The starting design is an 86-residue helical minibinder set against muconolactone Delta-isomerase. Everything said here about structure and binding comes from computational prediction, and none of it has been measured at the bench.

Target sequence: MALFHVRMDVAIPRDLDPKVRDETIAKEKAYSQELQRSGKWPEIWRIVGQYSNISIFDVESADELHEILWNLPLFPYMNIEIMPLTKHGSDVK

Starting design: MKFTKKDLEGAIALLNAAKKYKESGDLMAFYAELDELDGKYPFQVQLAYDVVKESSGSPKEILSKLVDFFAEEKDEILNNPDFYNN

A model of the two together, with the target as the first chain:
């Protein structure tokens, strides 16, 4: 199991056809919620004041993370930054 | 940008949120309302965050920019037959 901090900045084009836009957003929501329910995407947080999130992924490998992010319906409209995590020596857990 | 009936509903909700912000000056209450609207109107919420990022941060400027943005799309709504059937 491997933990990753992922920042996603989302900028859906204003000129995208509304039907395509709304379908892609709906697919994104369903895809992300499935992963959240499966435990692979345990945390998603709004960055205050921006249409951006900080997320924690708990996956088998970097290859799995890559496949998950690559298949995000909104991937073409995202800037994604990844930081691998591990347990901190001060963690009481 | 093509304006759907859902886009009009979202625009109205967003402008009402921005009007409340102008009256209160309470930025965190504004963000809380945006998070509530994100479930139903994610595209309009993205536009609101874009305006917040681009503005000087004043509630009056944010409201004014949002009004101007939606005024620019008015003709597309009036000329879109799908809007009248949705």
């Amino acid at each position: 199991m491997a933990l990753f901090h992922v920042r996603m900045d989302v900028a859906i084009p204003r000129d995208l056809d509304p039907k395509v836009r709304d379908e892609t957003i709906a697919k994104e929501k369903a895809y992300s919620q499935e992963l959240q329910r499966s435990g692979k995407w345990p945390e998603i947080w709004r960055i205050v004041g921006q249409y951006s999130n900080i997320s924690i992924f708990d996956v088998e490998s970097a290859d799995e993370l890559h496949e998950i992010l690559w298949n995000l319906p909104l991937f073409p409209y995202m800037n994604i930054e990844i930081m691998p995590l591990t347990k901190h020596g001060s963690d009481v857990k | 940008m093509k304006f759907t009936k859902k886009d009009l509903e979202g625009a109205i909700a967003l402008l009402n949120a921005a009007k409340k912000y102008k009256e209160s000056g309470d930025l965190m209450a504004f963000y809380a309302e945006l998070d509530e609207l994100d479930g139903k109107y994610p595209f309009q919420v993205q536009l609101a965050y874009d305006v917040v990022k681009e503005s000087s941060g004043s509630p009056k400027e944010i409201l004014s920019k949002l009004v101007d943005f939606f005024a620019e799309e008015k003709d597309e709504i009036l000329n879109n037959p799908d809007f009248y059937n949705n």

The binder's second and third helices make most of the contacts. On helix 2, Met28 and Tyr31 rest against target Val48, while Asp35 and Asp38 pair with target Arg46. Helix 3 runs from target Ile25 past Arg21 and the Ala11–Arg14 loop to the loop bearing Tyr51. Near the N-terminus, binder Lys2 pairs with target Asp17 and binder Asp7 with target Arg21.

Each candidate is built on and compared with the template, meaning the best design so far. Mutated positions always belong to the binder.

## Candidate 1

Glycine 39, which only grazes target Lys29 from helix 2, changes to aspartate. The mutation is predicted to be neutral, and the template stays. Asp39 forms a salt bridge with Lys29, but the bridge from binder Lys2 to target Asp17 disappears, perhaps offsetting it.

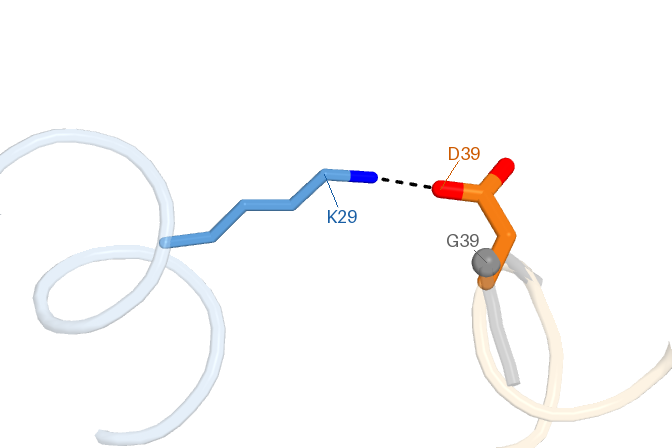
Glycine 39 to aspartate beside target Lys29, with the old side chain gray, the new one orange and target residues blue. Each close-up shows one of several predicted models, with close polar atoms joined by dashes; the description keeps to bonds found in a majority of the models.

## Candidate 2

The mutation is aspartate 38 to asparagine. This helix 2 aspartate pairs with target Arg46 and both touches and hydrogen-bonds to target Tyr51. Predicted binding is weaker, so the mutation is dropped. No reliable pose emerges. Asparagine is similar in size but uncharged, suggesting that the negative charge matters here.

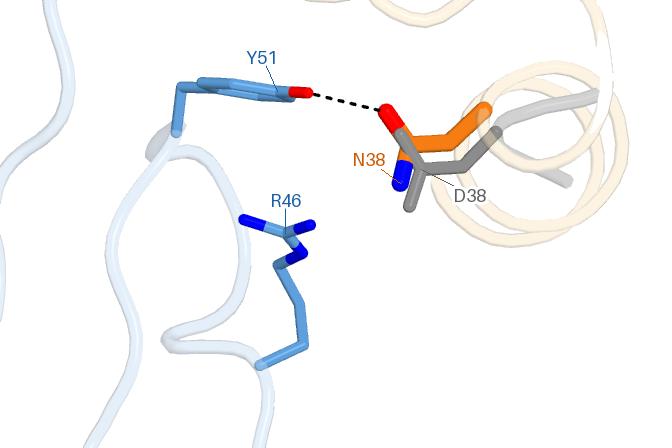
Aspartate 38 to asparagine, with target Arg46 and Tyr51.

## Candidate 3

Phenylalanine 3 to tyrosine alters an N-terminal loop residue with no lasting target contact. The candidate is predicted to bind more tightly and becomes the template. Tyr3 also stays clear of the target, and the bridge from binder Lys2 to target Asp17 is lost, so the contacts do not account for the gain.

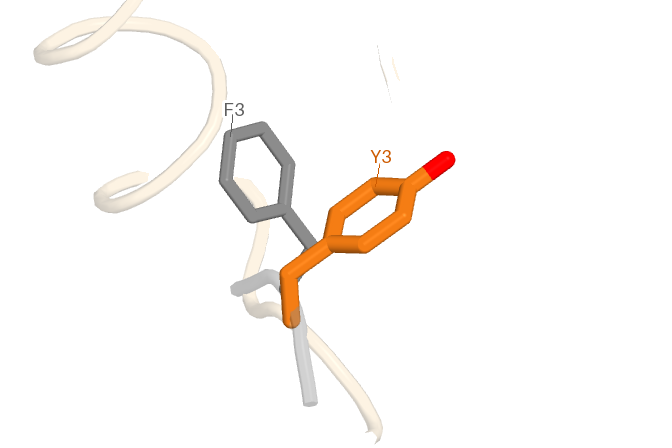
Phenylalanine 3 to tyrosine, with no target residue near enough to draw.

## Candidate 4

This candidate combines lysine 2 to glutamate, lysine 53 to glutamine and phenylalanine 69 to leucine. Lys2 brushes target Pro18, Lys53 on helix 3 has no steady contact, and Phe69 on helix 4 leans on target Arg14. Predicted binding is essentially unchanged, and the template is kept. Glu2 still brushes Pro18, Gln53 reaches target Gln50, and Leu69 stays against Arg14, adding a backbone hydrogen bond. These positions seem tolerant, though opposing effects could cancel.

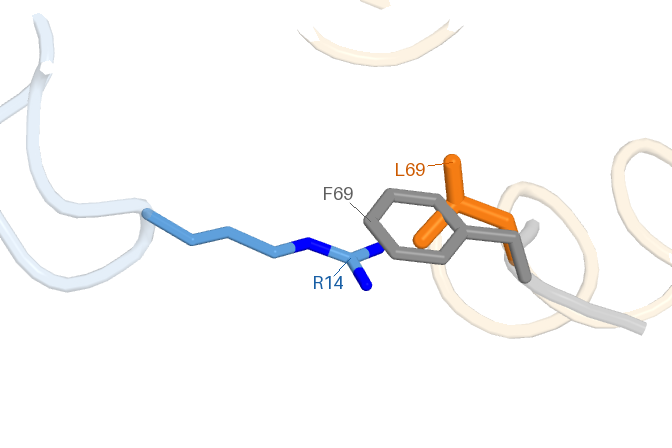
Phenylalanine 69 to leucine, with target Arg14.

## Candidate 5

The mutations are methionine 1 to arginine, aspartate 7 to leucine and glutamine 46 to alanine. Met1 grazes target Arg14, and Asp7 on helix 1 pairs with Arg21. Gln46 on helix 3 lies against target Ala11, Ile12 and Tyr51 and hydrogen-bonds to the Ile12 backbone.

The candidate is predicted to bind much more weakly and is set aside. Its pose is too uncertain to read. Leucine cannot form the salt bridge, nor alanine the side-chain hydrogen bond, and the new arginine might repel Arg14, but these effects cannot be separated.

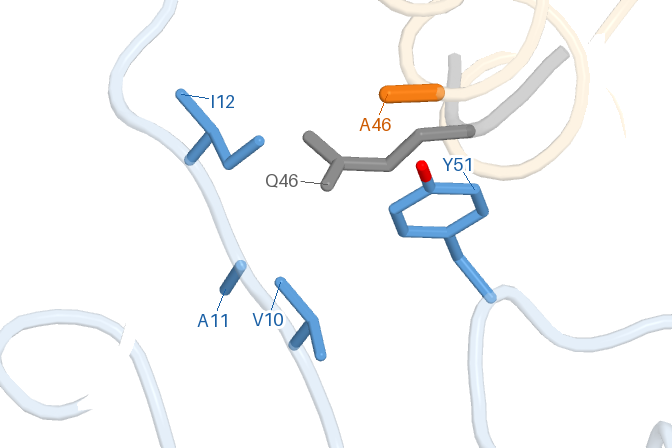
Glutamine 46 to alanine, with target Val10, Ala11, Ile12 and Tyr51.

## Candidate 6

Aspartate 35 to glutamate comes with glutamate 54 to glycine on helix 3 and lysine 65 to aspartate on helix 4. Only Asp35 has a steady contact, lying against target Arg46 in a salt bridge.

Predicted binding is much stronger, and all three mutations enter the template. Glu35 keeps the same interactions, while Gly54 and Asp65 stay off the target. The longer acid may meet Arg46 more comfortably, but the contacts show no clear cause and no single mutation can be credited.

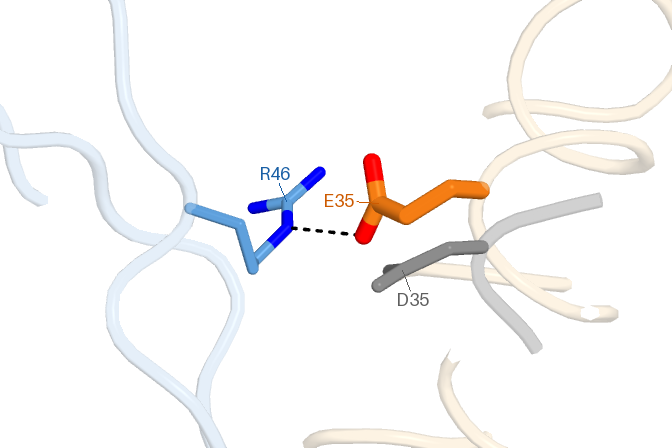
Aspartate 35 to glutamate, with target Arg46.

## Candidate 7

Aspartate 50 on helix 3 changes to glutamate. It pairs with target Arg14 in the starting design but has no steady partner in the current template. The mutation is predicted to be beneficial and is carried forward. Glu50 has no steady partner either. Glutamate generally suits helices better than aspartate, which may help indirectly.

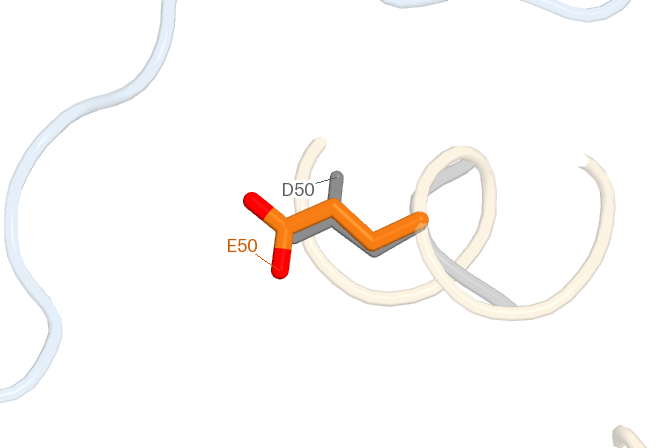
Aspartate 50 to glutamate, with no target residue near enough to draw.

## Candidate 8

Glycine 39 to aspartate returns on the current template, where the glycine still only skims target Lys29. Predicted binding is about the same, so glycine stays. The salt bridge to Lys29 forms again, this time with no contact lost elsewhere, suggesting that the pair itself is worth little.

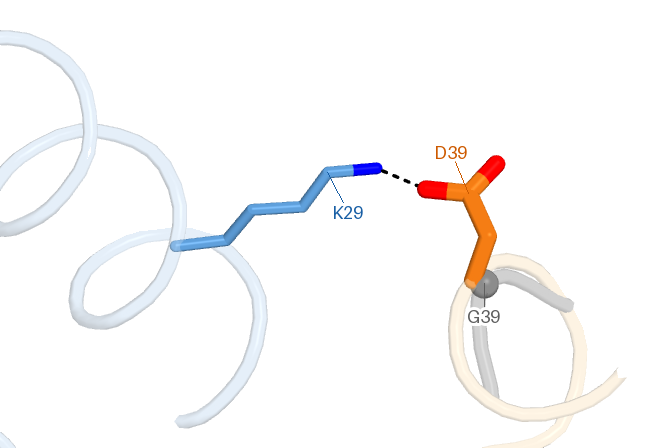
Glycine 39 to aspartate, with target Lys29.

## Candidate 9

Here the mutations are glutamine 46 to glutamate, phenylalanine 69 to methionine and glutamate 73 to proline. Gln46 holds the target's Ile12 backbone amid Ala11 and Tyr51. On helix 4, Phe69 now just grazes target Arg14, while Glu73 pairs with it.

The set is predicted to be strongly deleterious and is discarded. Glu46 keeps Ala11 and Tyr51 but loses Ile12, plausibly because a carboxylate cannot donate a hydrogen bond. Met69 settles against Arg14, but Pro73 loses the salt bridge and may distort its helix. Binder Phe43 also leaves Arg14, and Lys2 leaves target Pro18. Any of these could contribute.

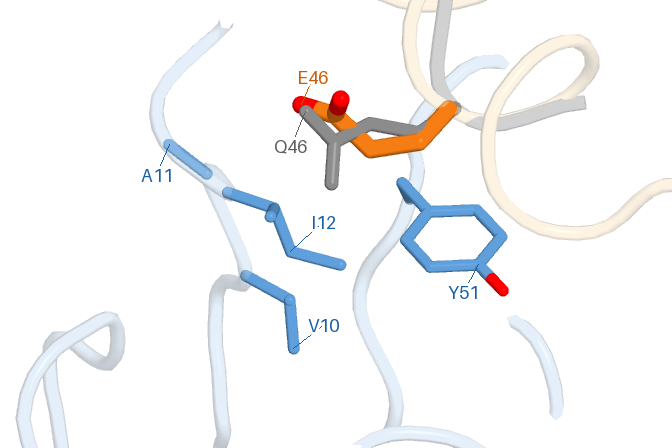
Glutamine 46 to glutamate, with target Val10, Ala11, Ile12 and Tyr51.

## Candidate 10

Aspartate 7 to glutamate joins phenylalanine 43 to leucine and glutamate 73 to aspartate. The acids pair with target Arg21 and Arg14 respectively, and Phe43 on helix 3 nestles against both arginines and Ile12.

Predicted binding is far weaker, and the template stands. Glu7 keeps its bridge, but Leu43 retains only Arg21 and the shorter Asp73 loses Arg14. Binder Phe69 gains contact with Arg14, while Lys2 and Tyr49 lose target Pro18 and Arg46. A looser hold around Arg14 is one likely cause.

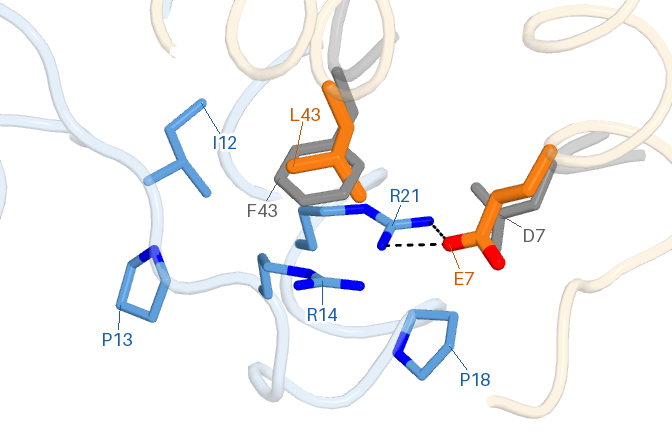
Phenylalanine 43 to leucine and aspartate 7 to glutamate, with target Ile12, Pro13, Arg14, Pro18 and Arg21.

## Candidate 11

Serine 64, a helix 4 residue with no regular target contact, changes to alanine. This candidate is predicted to bind more weakly and is not kept. Ala64 makes no steady contact either, leaving the decline unexplained.

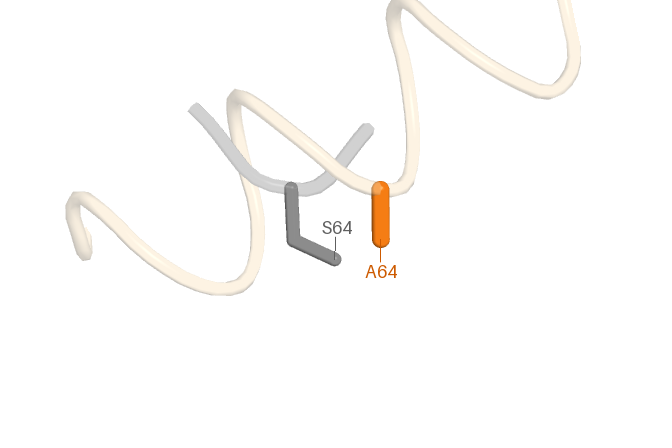
Serine 64 to alanine, with the old binder laid onto the new pose and no target residue near enough to draw.

## Candidate 12

The mutations are lysine 2 to aspartate, aspartate 7 to asparagine and phenylalanine 43 to serine. Lys2 rests on target Pro18, Asp7 pairs with Arg21, and Phe43 contacts Ile12, Arg14 and Arg21.

Together they are predicted to be highly deleterious, and none is retained. Asp2 leaves the target, Asn7 merely grazes target Asp22, and Ser43 touches Arg21 and hydrogen-bonds to Asp22. The binder shifts, giving helix 3 new contacts with target Ile25, Arg21 and Arg14, but parting binder Asp38 from target Tyr51 and Met1 from Arg14. Removing both the ring and the charge beside Arg21 probably unseats it.

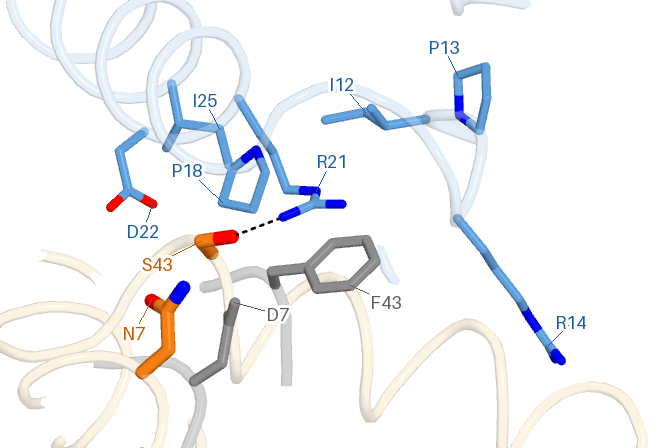
Phenylalanine 43 to serine and aspartate 7 to asparagine, with target Ile12, Pro13, Arg14, Pro18, Arg21, Asp22 and Ile25.

## Candidate 13

Lysine 2 to leucine accompanies proline 42 to lysine and glutamate 76 to glutamine. Lys2 touches target Pro18, Pro42 sits early in helix 3 against target Ile25, and Glu76 on helix 4 pairs with target Arg14.

The candidate is predicted to bind far more weakly, so the template holds. Lys42 keeps Ile25 and adds packing and hydrogen bonds with target Tyr51, and binder Phe69 meets Arg14, but Leu2 and Gln76 lose their partners. The new contacts may not repay the loss of an acid and a rigid proline.

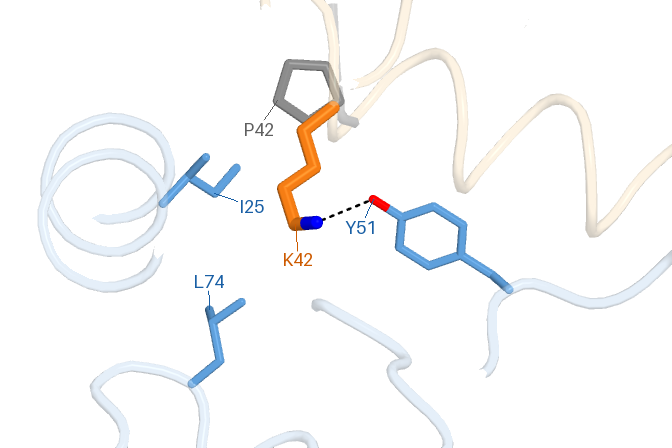
Proline 42 to lysine, with target Ile25, Tyr51 and Leu74.

## Candidate 14

Lysine 40 to isoleucine alters a helix 2 position without a stable target contact. Predicted binding is much weaker, and lysine stays. Ile40 does not engage the target either, and binder Lys2 slips off target Pro18. That hardly explains so large a drop, though a branched hydrophobic residue might disturb the helix.

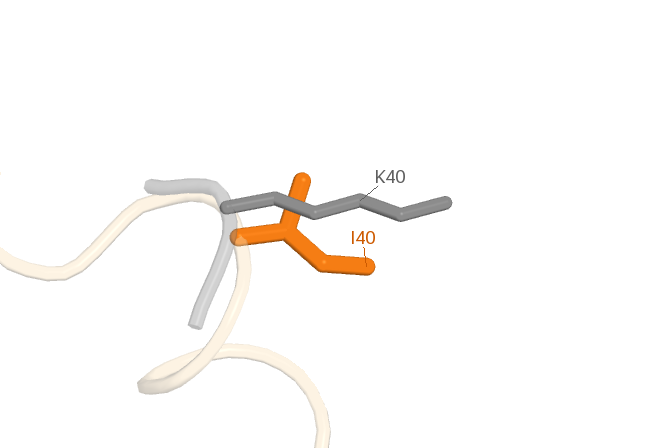
Lysine 40 to isoleucine, with no target residue near enough to draw.

## Candidate 15

Phenylalanine 43 to leucine now appears alone, replacing the ring that lies against target Ile12, Arg14 and Arg21. It is predicted to be strongly deleterious and is not adopted. Leu43 keeps Ile12 and Arg21 and gains Ile25 but loses Arg14, while binder Lys2 loses target Pro18. A flat aromatic face probably suits the arginines better than a branched aliphatic chain, consistent with candidates 10 and 12.

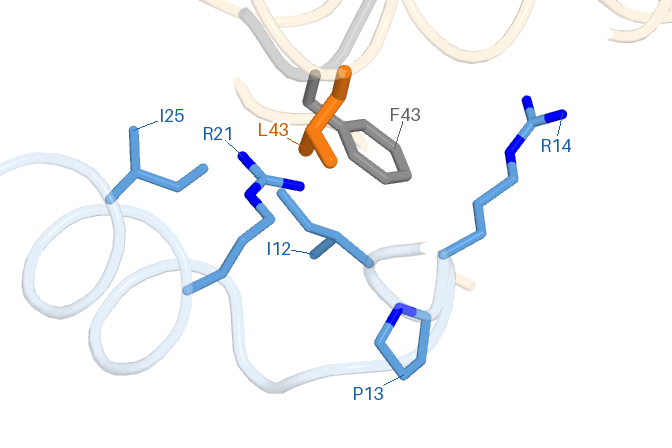
Phenylalanine 43 to leucine, with target Ile12, Pro13, Arg14, Arg21 and Ile25.

## Candidate 16

Proline 42, resting against target Ile25, changes to histidine. The candidate is predicted to bind much more weakly, and proline remains. His42 still touches Ile25, as Lys42 does in candidate 13, so the contacts offer no explanation. Proline's compact ring may fit better or steady the start of helix 3.

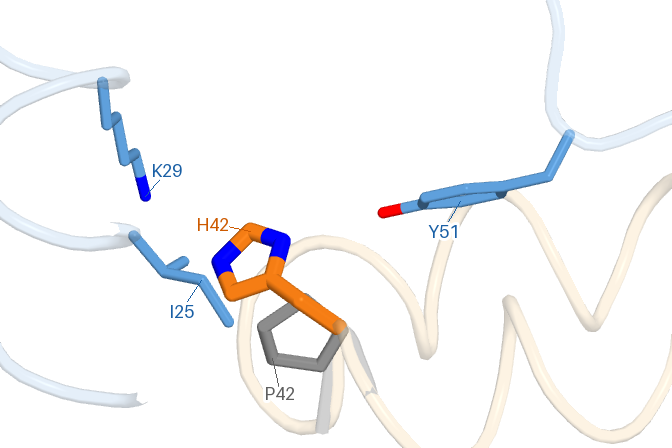
Proline 42 to histidine, with target Ile25, Lys29 and Tyr51.

## Candidate 17

Glutamate 33 to lysine reverses a charge on helix 2 at a position with no persistent target contact. The mutation is predicted to be neutral, and the template is unchanged. Lys33 also stays off the target, which probably explains the tolerance.

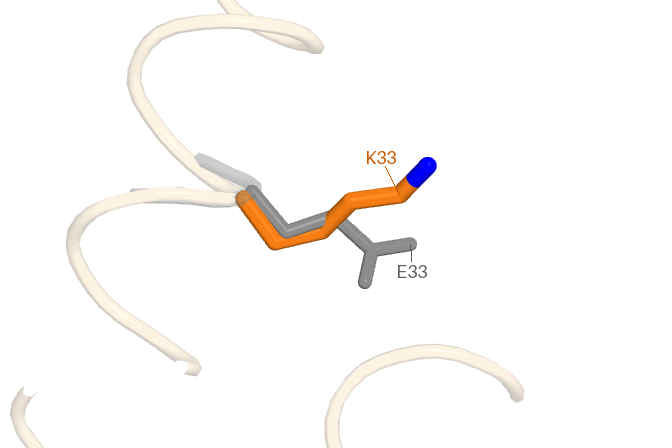
Glutamate 33 to lysine, with no target residue near enough to draw.

## The final design

The best design is candidate 7, which carries phenylalanine 3 to tyrosine, aspartate 35 to glutamate, aspartate 50 to glutamate, glutamate 54 to glycine and lysine 65 to aspartate. It is predicted to bind much more tightly than the starting design, with a confidently modelled interface.

Final sequence: MKYTKKDLEGAIALLNAAKKYKESGDLMAFYAELEELDGKYPFQVQLAYEVVKGSSGSPKEILSDLVDFFAEEKDEILNNPDFYNN

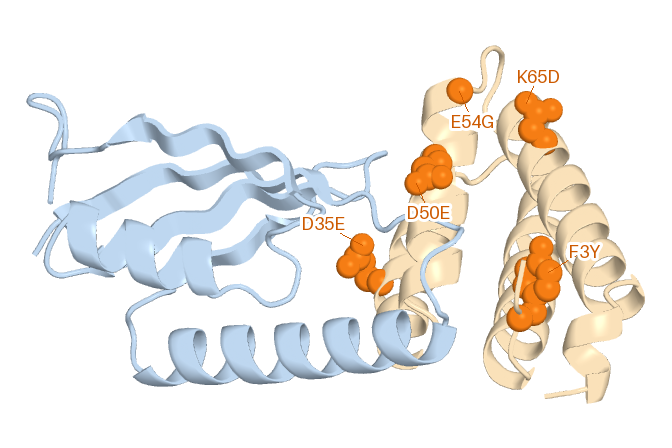
The final complex, with the target pale blue, the binder pale orange and side chains that differ from the start as orange spheres.

## What the target wants

The predictions favor acids facing the target's arginines: binder Glu35 and Asp38 at Arg46, Asp7 at Arg21, and Glu73 and Glu76 at Arg14. Only Asp38 has a single mutation showing the cost of losing its charge. An added acid opposite target Lys29 brings no predicted gain.

On helix 3, the predictions favor proline at 42 against target Ile25 and an aromatic ring at 43 among Ile12, Arg14 and Arg21. Glutamine at 46 also looks important for its hydrogen bond to the Ile12 backbone, though it is only ever changed alongside other residues. Binder Met28, Tyr31, Val45 and Tyr49 supply hydrophobic and aromatic packing along the target's Val48–Tyr51 loop, but are untested.

The changes to avoid are neutralizing the interface acids, shrinking Phe43 and putting a larger side chain in place of Pro42. Positions without steady contacts also need care: the predictions favor Tyr3 and Glu50 and disfavor Ile40 and Ala64, although none of them visibly holds the target.